Q: The target is a DUF4426 domain-containing protein from Aliikangiella: MIGFNSKLFHLSQYSRRFLLIITSIIAAFSFTTSANEHTVGDVTVNYNALSAAMIPAEVASQYGITRSGRTGIVNIAVSKSGEPVIANIFGHGKNLAGQLKELAFKEIKEEKAIYYIATFTFRDGEKLIFDLQVQAEKKGILIPVKFKQQLYTQ

The starting nanobody, numbered sequentially rather than by an antibody scheme, is: QVQLQESGGGLVQAGSSLRLACAATGSTFKLFQMGWYRQAPGKQRGMVAIIDNEEDATYADSVKGRFTISRDNAKNTVYLQMNSLKPEDTATYYCHAISINKNSGGQDSRHYWGQGTQVTVSS

Predicted complex (target, then binder):
Amino acid sequence: MIGFNSKLFHLSQYSRRFLLIITSIIAAFSFTTSANEHTVGDVTVNYNALSAAMIPAEVASQYGITRSGRTGIVNIAVSKSGEPVIANIFGHGKNLAGQLKELAFKEIKEEKAIYYIATFTFRDGEKLIFDLQVQAEKKGILIPVKFKQQLYTQ
Amino acid sequence: QVQLQESGGGLVQAGSSLRLACAATGSTFKLFQMGWYRQAPGKQRGMVAIIDNEEDATYADSVKGRFTISRDNAKNTVYLQMNSLKPEDTATYYCHAISINKNSGGQDSRHYWGQGTQVTVSS
């Protein structure tokens, strides 16, 4: 590592890697879903569930996501009048047998985006039902978001 | 424990009004978010209107301007005033209550549903 020049080089490289990480998360979210979106009033909730194995290793490492083939991710983004907002995300997942998937959402704040990610374990081909309540700006109306997703191990 | 009982459904002609009521048992009604949902045969249950404990309300696009949700915390009752009814409003209407333990990230959320009341709007 070369002194101050290494610091400046790392900032430039870090900025490019940061942009690539954001683009990869957005691309993975967009690729695995065709408009999983729910709008109530001026609040829009984008939601998806996918295998953590589909997340690039750099992204998983950056955000502390276990890239096990048996780890799933719920990804939520909330906007109000077109602008990203913080939110409370309540709820759980379950399979068809009623077995609970506990969800502890972690906020990921990026330059122009706010995401909420929770992880859970799943079996190959498991069909999951997610029952969420989303509260934009951590106050007021609880917006119901319910969806199904079948996941496969990689 | 919360029990919800709907009333006020019936058969009406298009353009008519109905008022649904949902009586709740339990001492914590004022802390709940309340709502009305509906389900037509072969359709998924969908949100119609929700009202929080601060009385802020939001509506499905299909009912905005025609339906009004309100609550009376002294009577533990939530209402849905339905005006200018259309045949498309024909459904079973369900009262819903939810409580959230914000400290647990939602693991302690409780959903309560009524048995439903039928609304049929004839042409």

A: Every structure and binding change here is a computational prediction, not a measurement.

Q: Lys102→Gln with Gly105→His, in the binder's CDR3, would impair recognition of the target. True?

A: True; predicted recognition is far worse. Binder Lys102 has no lasting contact and Gly105 only grazes target Phe90, yet the variant cannot be placed reliably. Glycine may allow a loop shape that histidine resists, but the contacts alone don't explain the loss.

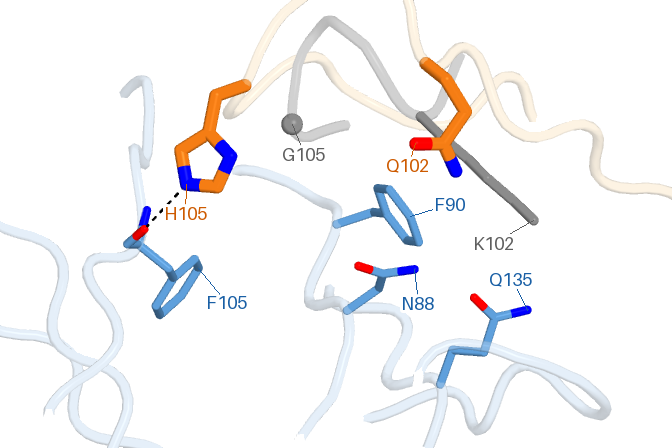
Gly105→His and Lys102→Gln near target Phe90 and Gln135, with old side chains gray, new ones orange and target residues blue. These views use one predicted model apiece and draw its polar contacts as dashes; the text goes by what most predictions agree on, which may be fewer bonds.

Q: With Gln33→Asn in CDR1 and Asp52→Asn in CDR2, is binding stronger or weaker?

A: Much weaker, by prediction, with no dependable pose. Binder Gln33 lies against target Leu142 and hydrogen-bonds to its backbone, while Asp52 rests on target Gly140 and Ile141. The shorter asparagine may not reach that backbone, and losing the aspartate's charge could also matter.

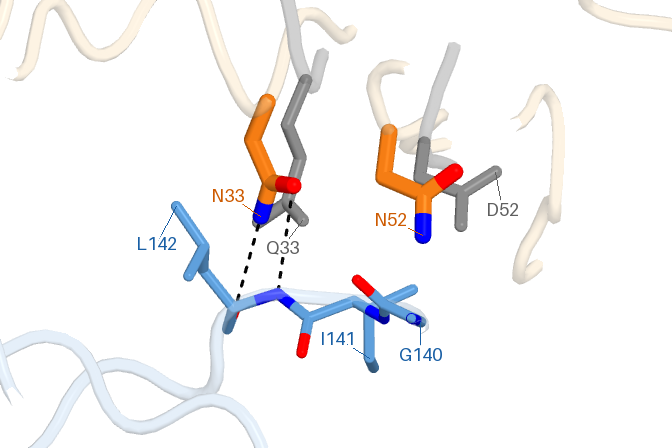
Gln33→Asn and Asp52→Asn beside target Gly140, Ile141 and Leu142.

Q: Do Ile100→Phe and Gly105→Pro, both in CDR3, loosen the binder's hold?

A: Yes, the modelled hold is greatly reduced. Binder Ile100 sits against target Phe90 and Leu142, and the variant finds no clear placement. An aromatic ring might crowd that hydrophobic patch, or proline might distort the loop.

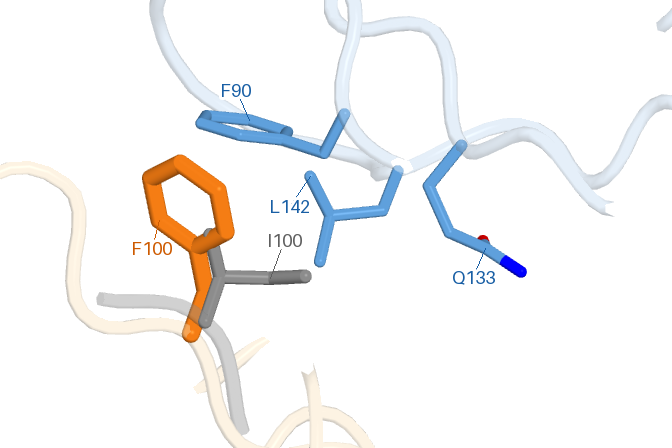
Ile100→Phe, overlaid on the earlier pose, with target Phe90, Gln133 and Leu142.

Q: Is the variant with Asp56→Glu and Gln107→Glu predicted to be the better binder?

A: No, predicted far worse, and its position is uncertain. Asp56 in CDR2 merely brushes target Ile141, but Gln107 in CDR3 hydrogen-bonds to the backbone of target Leu103. If glutamine donates that bond, glutamate could not replace it.

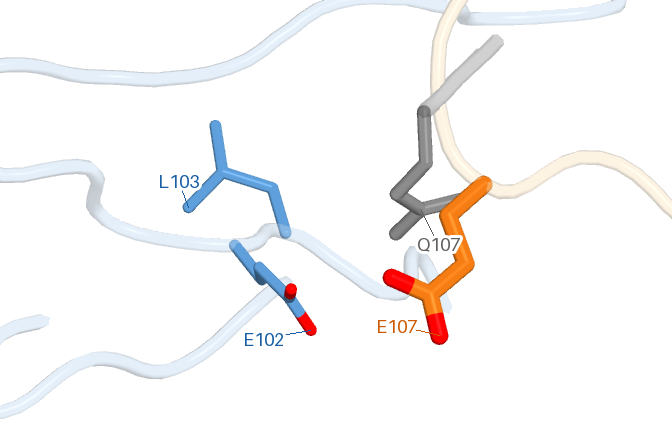
Gln107→Glu near target Glu102 and Leu103.

Q: Gln33→Trp with Thr58→Val would impair recognition. True?

A: True, and severely so in the model, which gives no trustworthy pose. Tryptophan may be too bulky for binder Gln33's place against target Leu142. Thr58 in CDR2 touches target Val40 and Ile141; valine keeps its shape but lacks its hydroxyl.

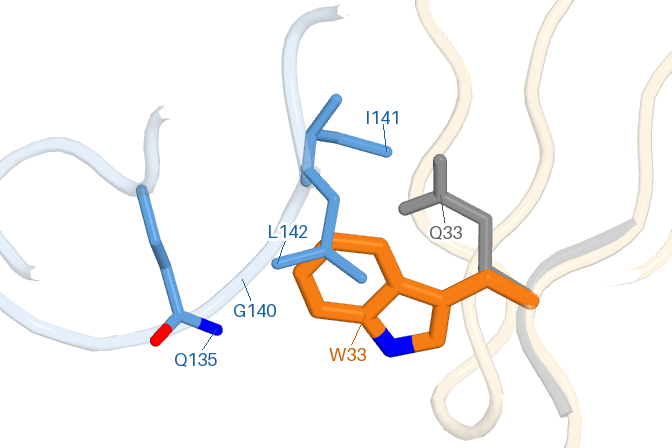
Gln33→Trp, overlaid on the earlier pose, with target Gln135, Ile141 and Leu142.

Q: Stronger or weaker with Ile98→Tyr and His111→Arg?

A: Far weaker, as computed. Both original CDR3 residues lean on target Gln133, and the variant has no settled binding arrangement. Larger side chains converging on the same glutamine may overfill the space.

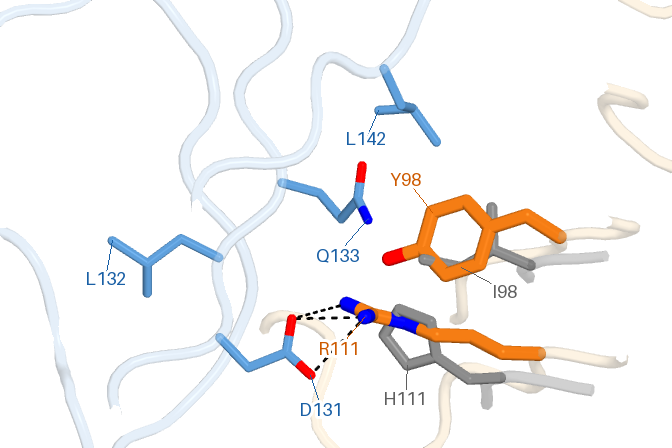
Ile98→Tyr and His111→Arg around target Asp131, Gln133 and Leu142.

Q: Does Gln33→Trp paired with Asp52→Thr reduce the hold?

A: Yes, the expected hold drops sharply, leaving no reliable pose. Both original binder residues meet the target loop from Gly140 to Leu142. Replacing the hydrogen-bonding amide with a large ring, and aspartate with branched threonine, plausibly spoils that fit.

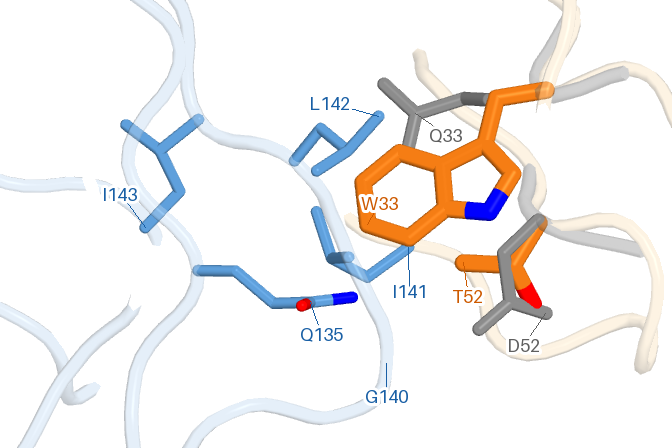
Gln33→Trp and Asp52→Thr, overlaid on the earlier pose, with target Gly140, Ile141 and Leu142.

Q: Do Ile51→Asp and Ile100→Val make a better predicted binder?

A: No, a far worse one that the model cannot place convincingly. Ile51 in CDR2 hardly reaches target Ile141, so a charge there may instead upset the nanobody's own packing. Valine also shortens the binder side chain that meets target Phe90 and Leu142.

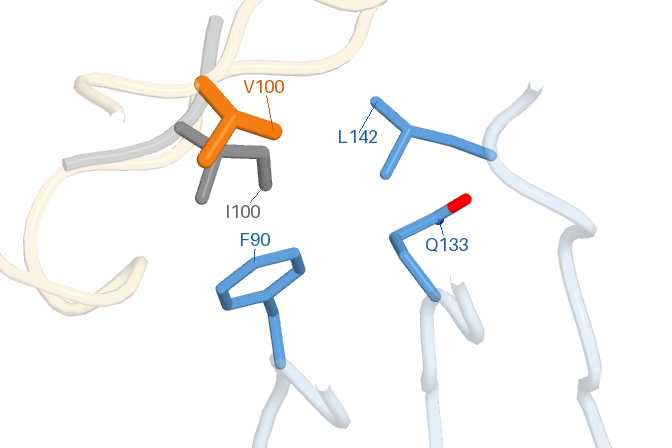
Ile100→Val beside target Phe90, Gln133 and Leu142.

Q: Gln33→Leu with Thr58→Asn would impair recognition. True?

A: True; computed recognition falls steeply, and the pose is unresolved. Leucine's side chain cannot hydrogen-bond to target Leu142's backbone, and asparagine may suit hydrophobic target Val40 and Ile141 poorly. The starting sequence remains the working design.

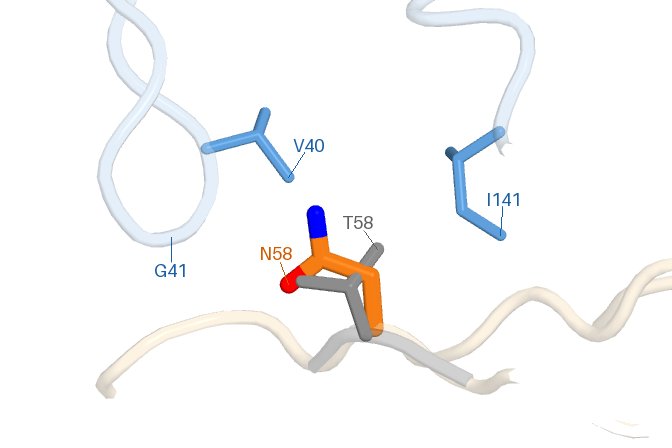
Thr58→Asn, overlaid on the earlier pose, with target Val40, Gly41 and Ile141.

Q: Which word fits binding with Phe32→Tyr and Ser109→Leu: stronger or weaker?

A: Stronger, by prediction, and both mutations enter the working design. Ser109 in CDR3 has no persistent contact, whereas leucine reaches target Phe90 and Gln133. Position 32 in CDR1 makes no steady contact either way. Covering the aromatic ring with a hydrophobic side chain is a plausible explanation, though the mutations aren't tested separately.

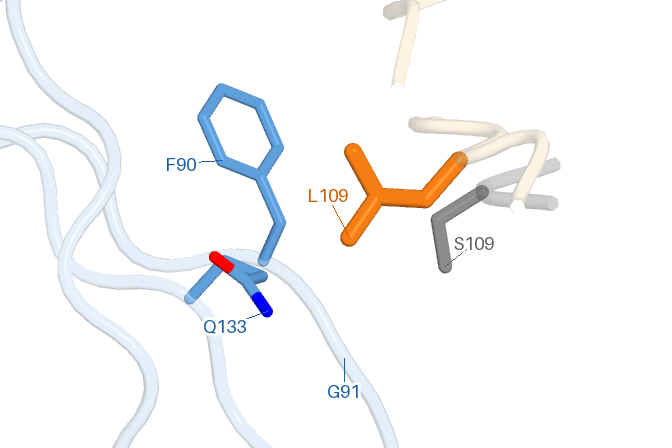
Ser109→Leu with target Phe90, Gly91 and Gln133.

Q: Do Ile100→Met and Arg110→Asp, in CDR3, weaken the hold?

A: No, the modelled hold becomes firmer, so both are kept. Flexible Met100 retains contact with target Leu142 and trades target Phe90 for Gly140. Binder position 110 reverses charge without engaging the target before or after.

Elsewhere, framework Tyr37 now meets target Pro144, and binder Asp108 touches target Gly91 and hydrogen-bonds to target His92, while binder Leu109 leaves target Gln133. The gain may reflect this wider resettling.

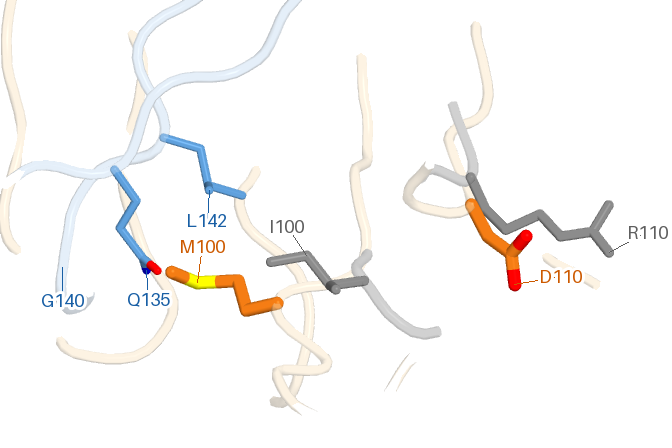
Ile100→Met and Arg110→Asp, with the old binder overlaid on the new pose, near target Gln135, Gly140 and Leu142.

Q: Is the variant with Phe29→Ser and Thr58→Ala predicted to bind better?

A: Yes, predicted better, and it becomes the working design. Position 29 in CDR1 has no stable contact in either form. Binder Thr58 rests on target Val40, whereas alanine only skims it and target Ile141.

These local contacts don't explain the gain. However, binder Tyr32 now lies against target Gly140 and hydrogen-bonds to its backbone and to target Gln135, while binder Asp108 loses target Gly91 and His92. The smaller side chains may let the nanobody sit differently.

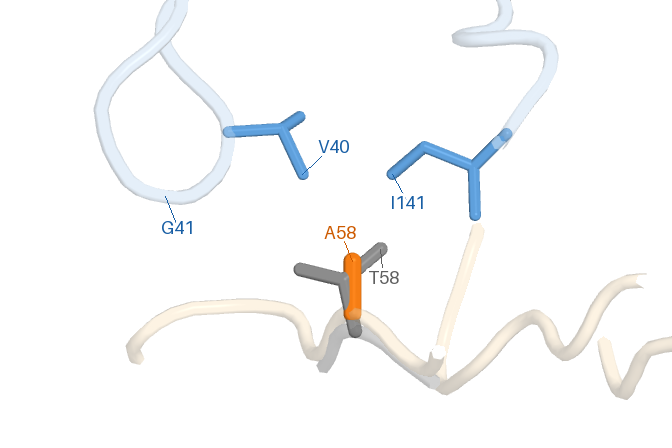
Thr58→Ala beside target Val40, Gly41 and Ile141.

Q: Tyr32→Phe with Leu109→Met would impair recognition. True?

A: True, predicted recognition is impaired, so neither is kept. Phenylalanine still contacts target Gly140 and Leu142 but lacks the hydroxyl that bonds to target Gln135 and the Gly140 backbone. Binder Met109 preserves contact with target Phe90 and Gln133, and binder Met100 also reaches that Phe90. The lost hydrogen bonds are a likely cause, although Leu109→Met could contribute.

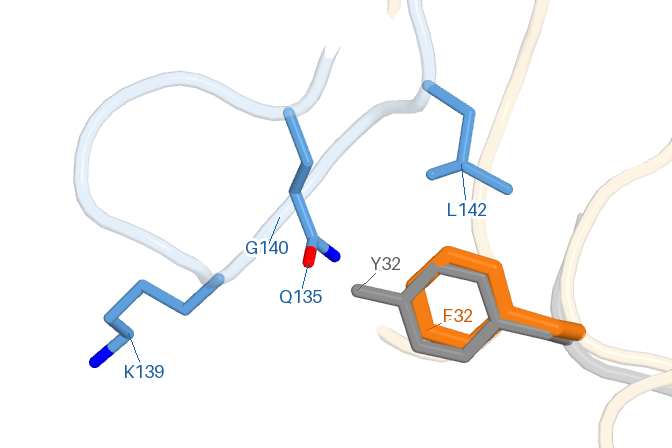
Tyr32→Phe with target Gln135, Gly140 and Leu142.

Q: Stronger or weaker with Gln33→Arg and Met100→Thr?

A: Far weaker in the model, with no credible pose, so the working design stands. Binder Met100 by now only grazes target Leu142, whereas Gln33 still bonds to that residue's backbone. Long, charged arginine may not reproduce that geometry, and threonine could alter CDR3.

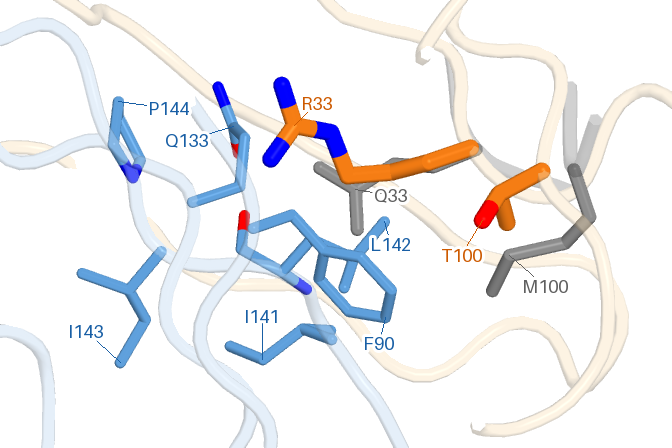
Gln33→Arg and Met100→Thr, overlaid on the earlier pose, with target Phe90, Gln133 and Leu142.

Q: Do Tyr32→Ser and Leu109→Met reduce the hold?

A: Yes, the predicted hold is reduced, and both are dropped. Serine loses tyrosine's hydrogen bonds and its contact with target Gly140, scarcely reaching target Leu142. Binder Met109 meets target Phe90, Gln133 and now Leu142, and binder Met100 gains target Phe90, apparently without compensating. Both variants that replace Tyr32 carry Leu109→Met, so the two effects remain entangled.

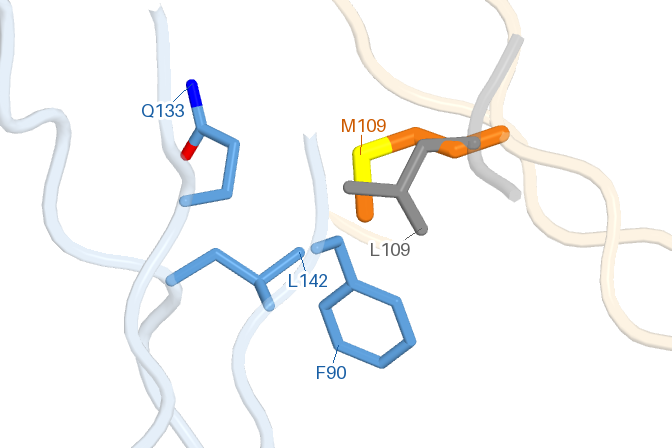
Leu109→Met with target Phe90, Gln133 and Leu142.

Q: Which design is best overall?

A: The working design carrying Phe29→Ser, Phe32→Tyr, Thr58→Ala, Ile100→Met, Ser109→Leu and Arg110→Asp. It is predicted to bind far better than the start, with a confidently modelled interface: QVQLQESGGGLVQAGSSLRLACAATGSTSKLYQMGWYRQAPGKQRGMVAIIDNEEDAAYADSVKGRFTISRDNAKNTVYLQMNSLKPEDTATYYCHAISMNKNSGGQDLDHYWGQGTQVTVSS

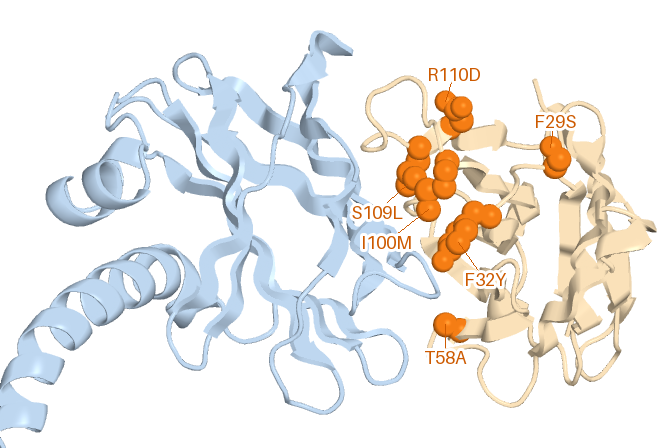
The final complex, with the target pale blue, the binder pale orange and side chains that differ from the start as orange spheres.

Q: What does this target want from a binder?

A: The predictions favor hydrogen bonds and close packing along the target loop from Gly140 to Leu142. Binder Tyr32 offers a ring and a hydroxyl that also reaches target Gln135, Gln33 supplies an amide for the target's backbone, and Ile50 and Asp52 flank target Ile141.

On the target's strands, they favor mostly hydrophobic cover: binder Leu109 on target Phe90 and Gln133, binder Ile98 and His111 on that same glutamine, framework Tyr37 on target Pro144, and framework Met47 on target Val40 and Pro144. Methionine at binder position 100 and small alanine at 58 fit this arrangement.

They disfavor variants that replace binder Gln33 or Tyr32, enlarge positions 98 and 111, replace Gly105, or put acidic residues at 51 or 107. Because the mutations come in pairs, each single-position warning is an inference.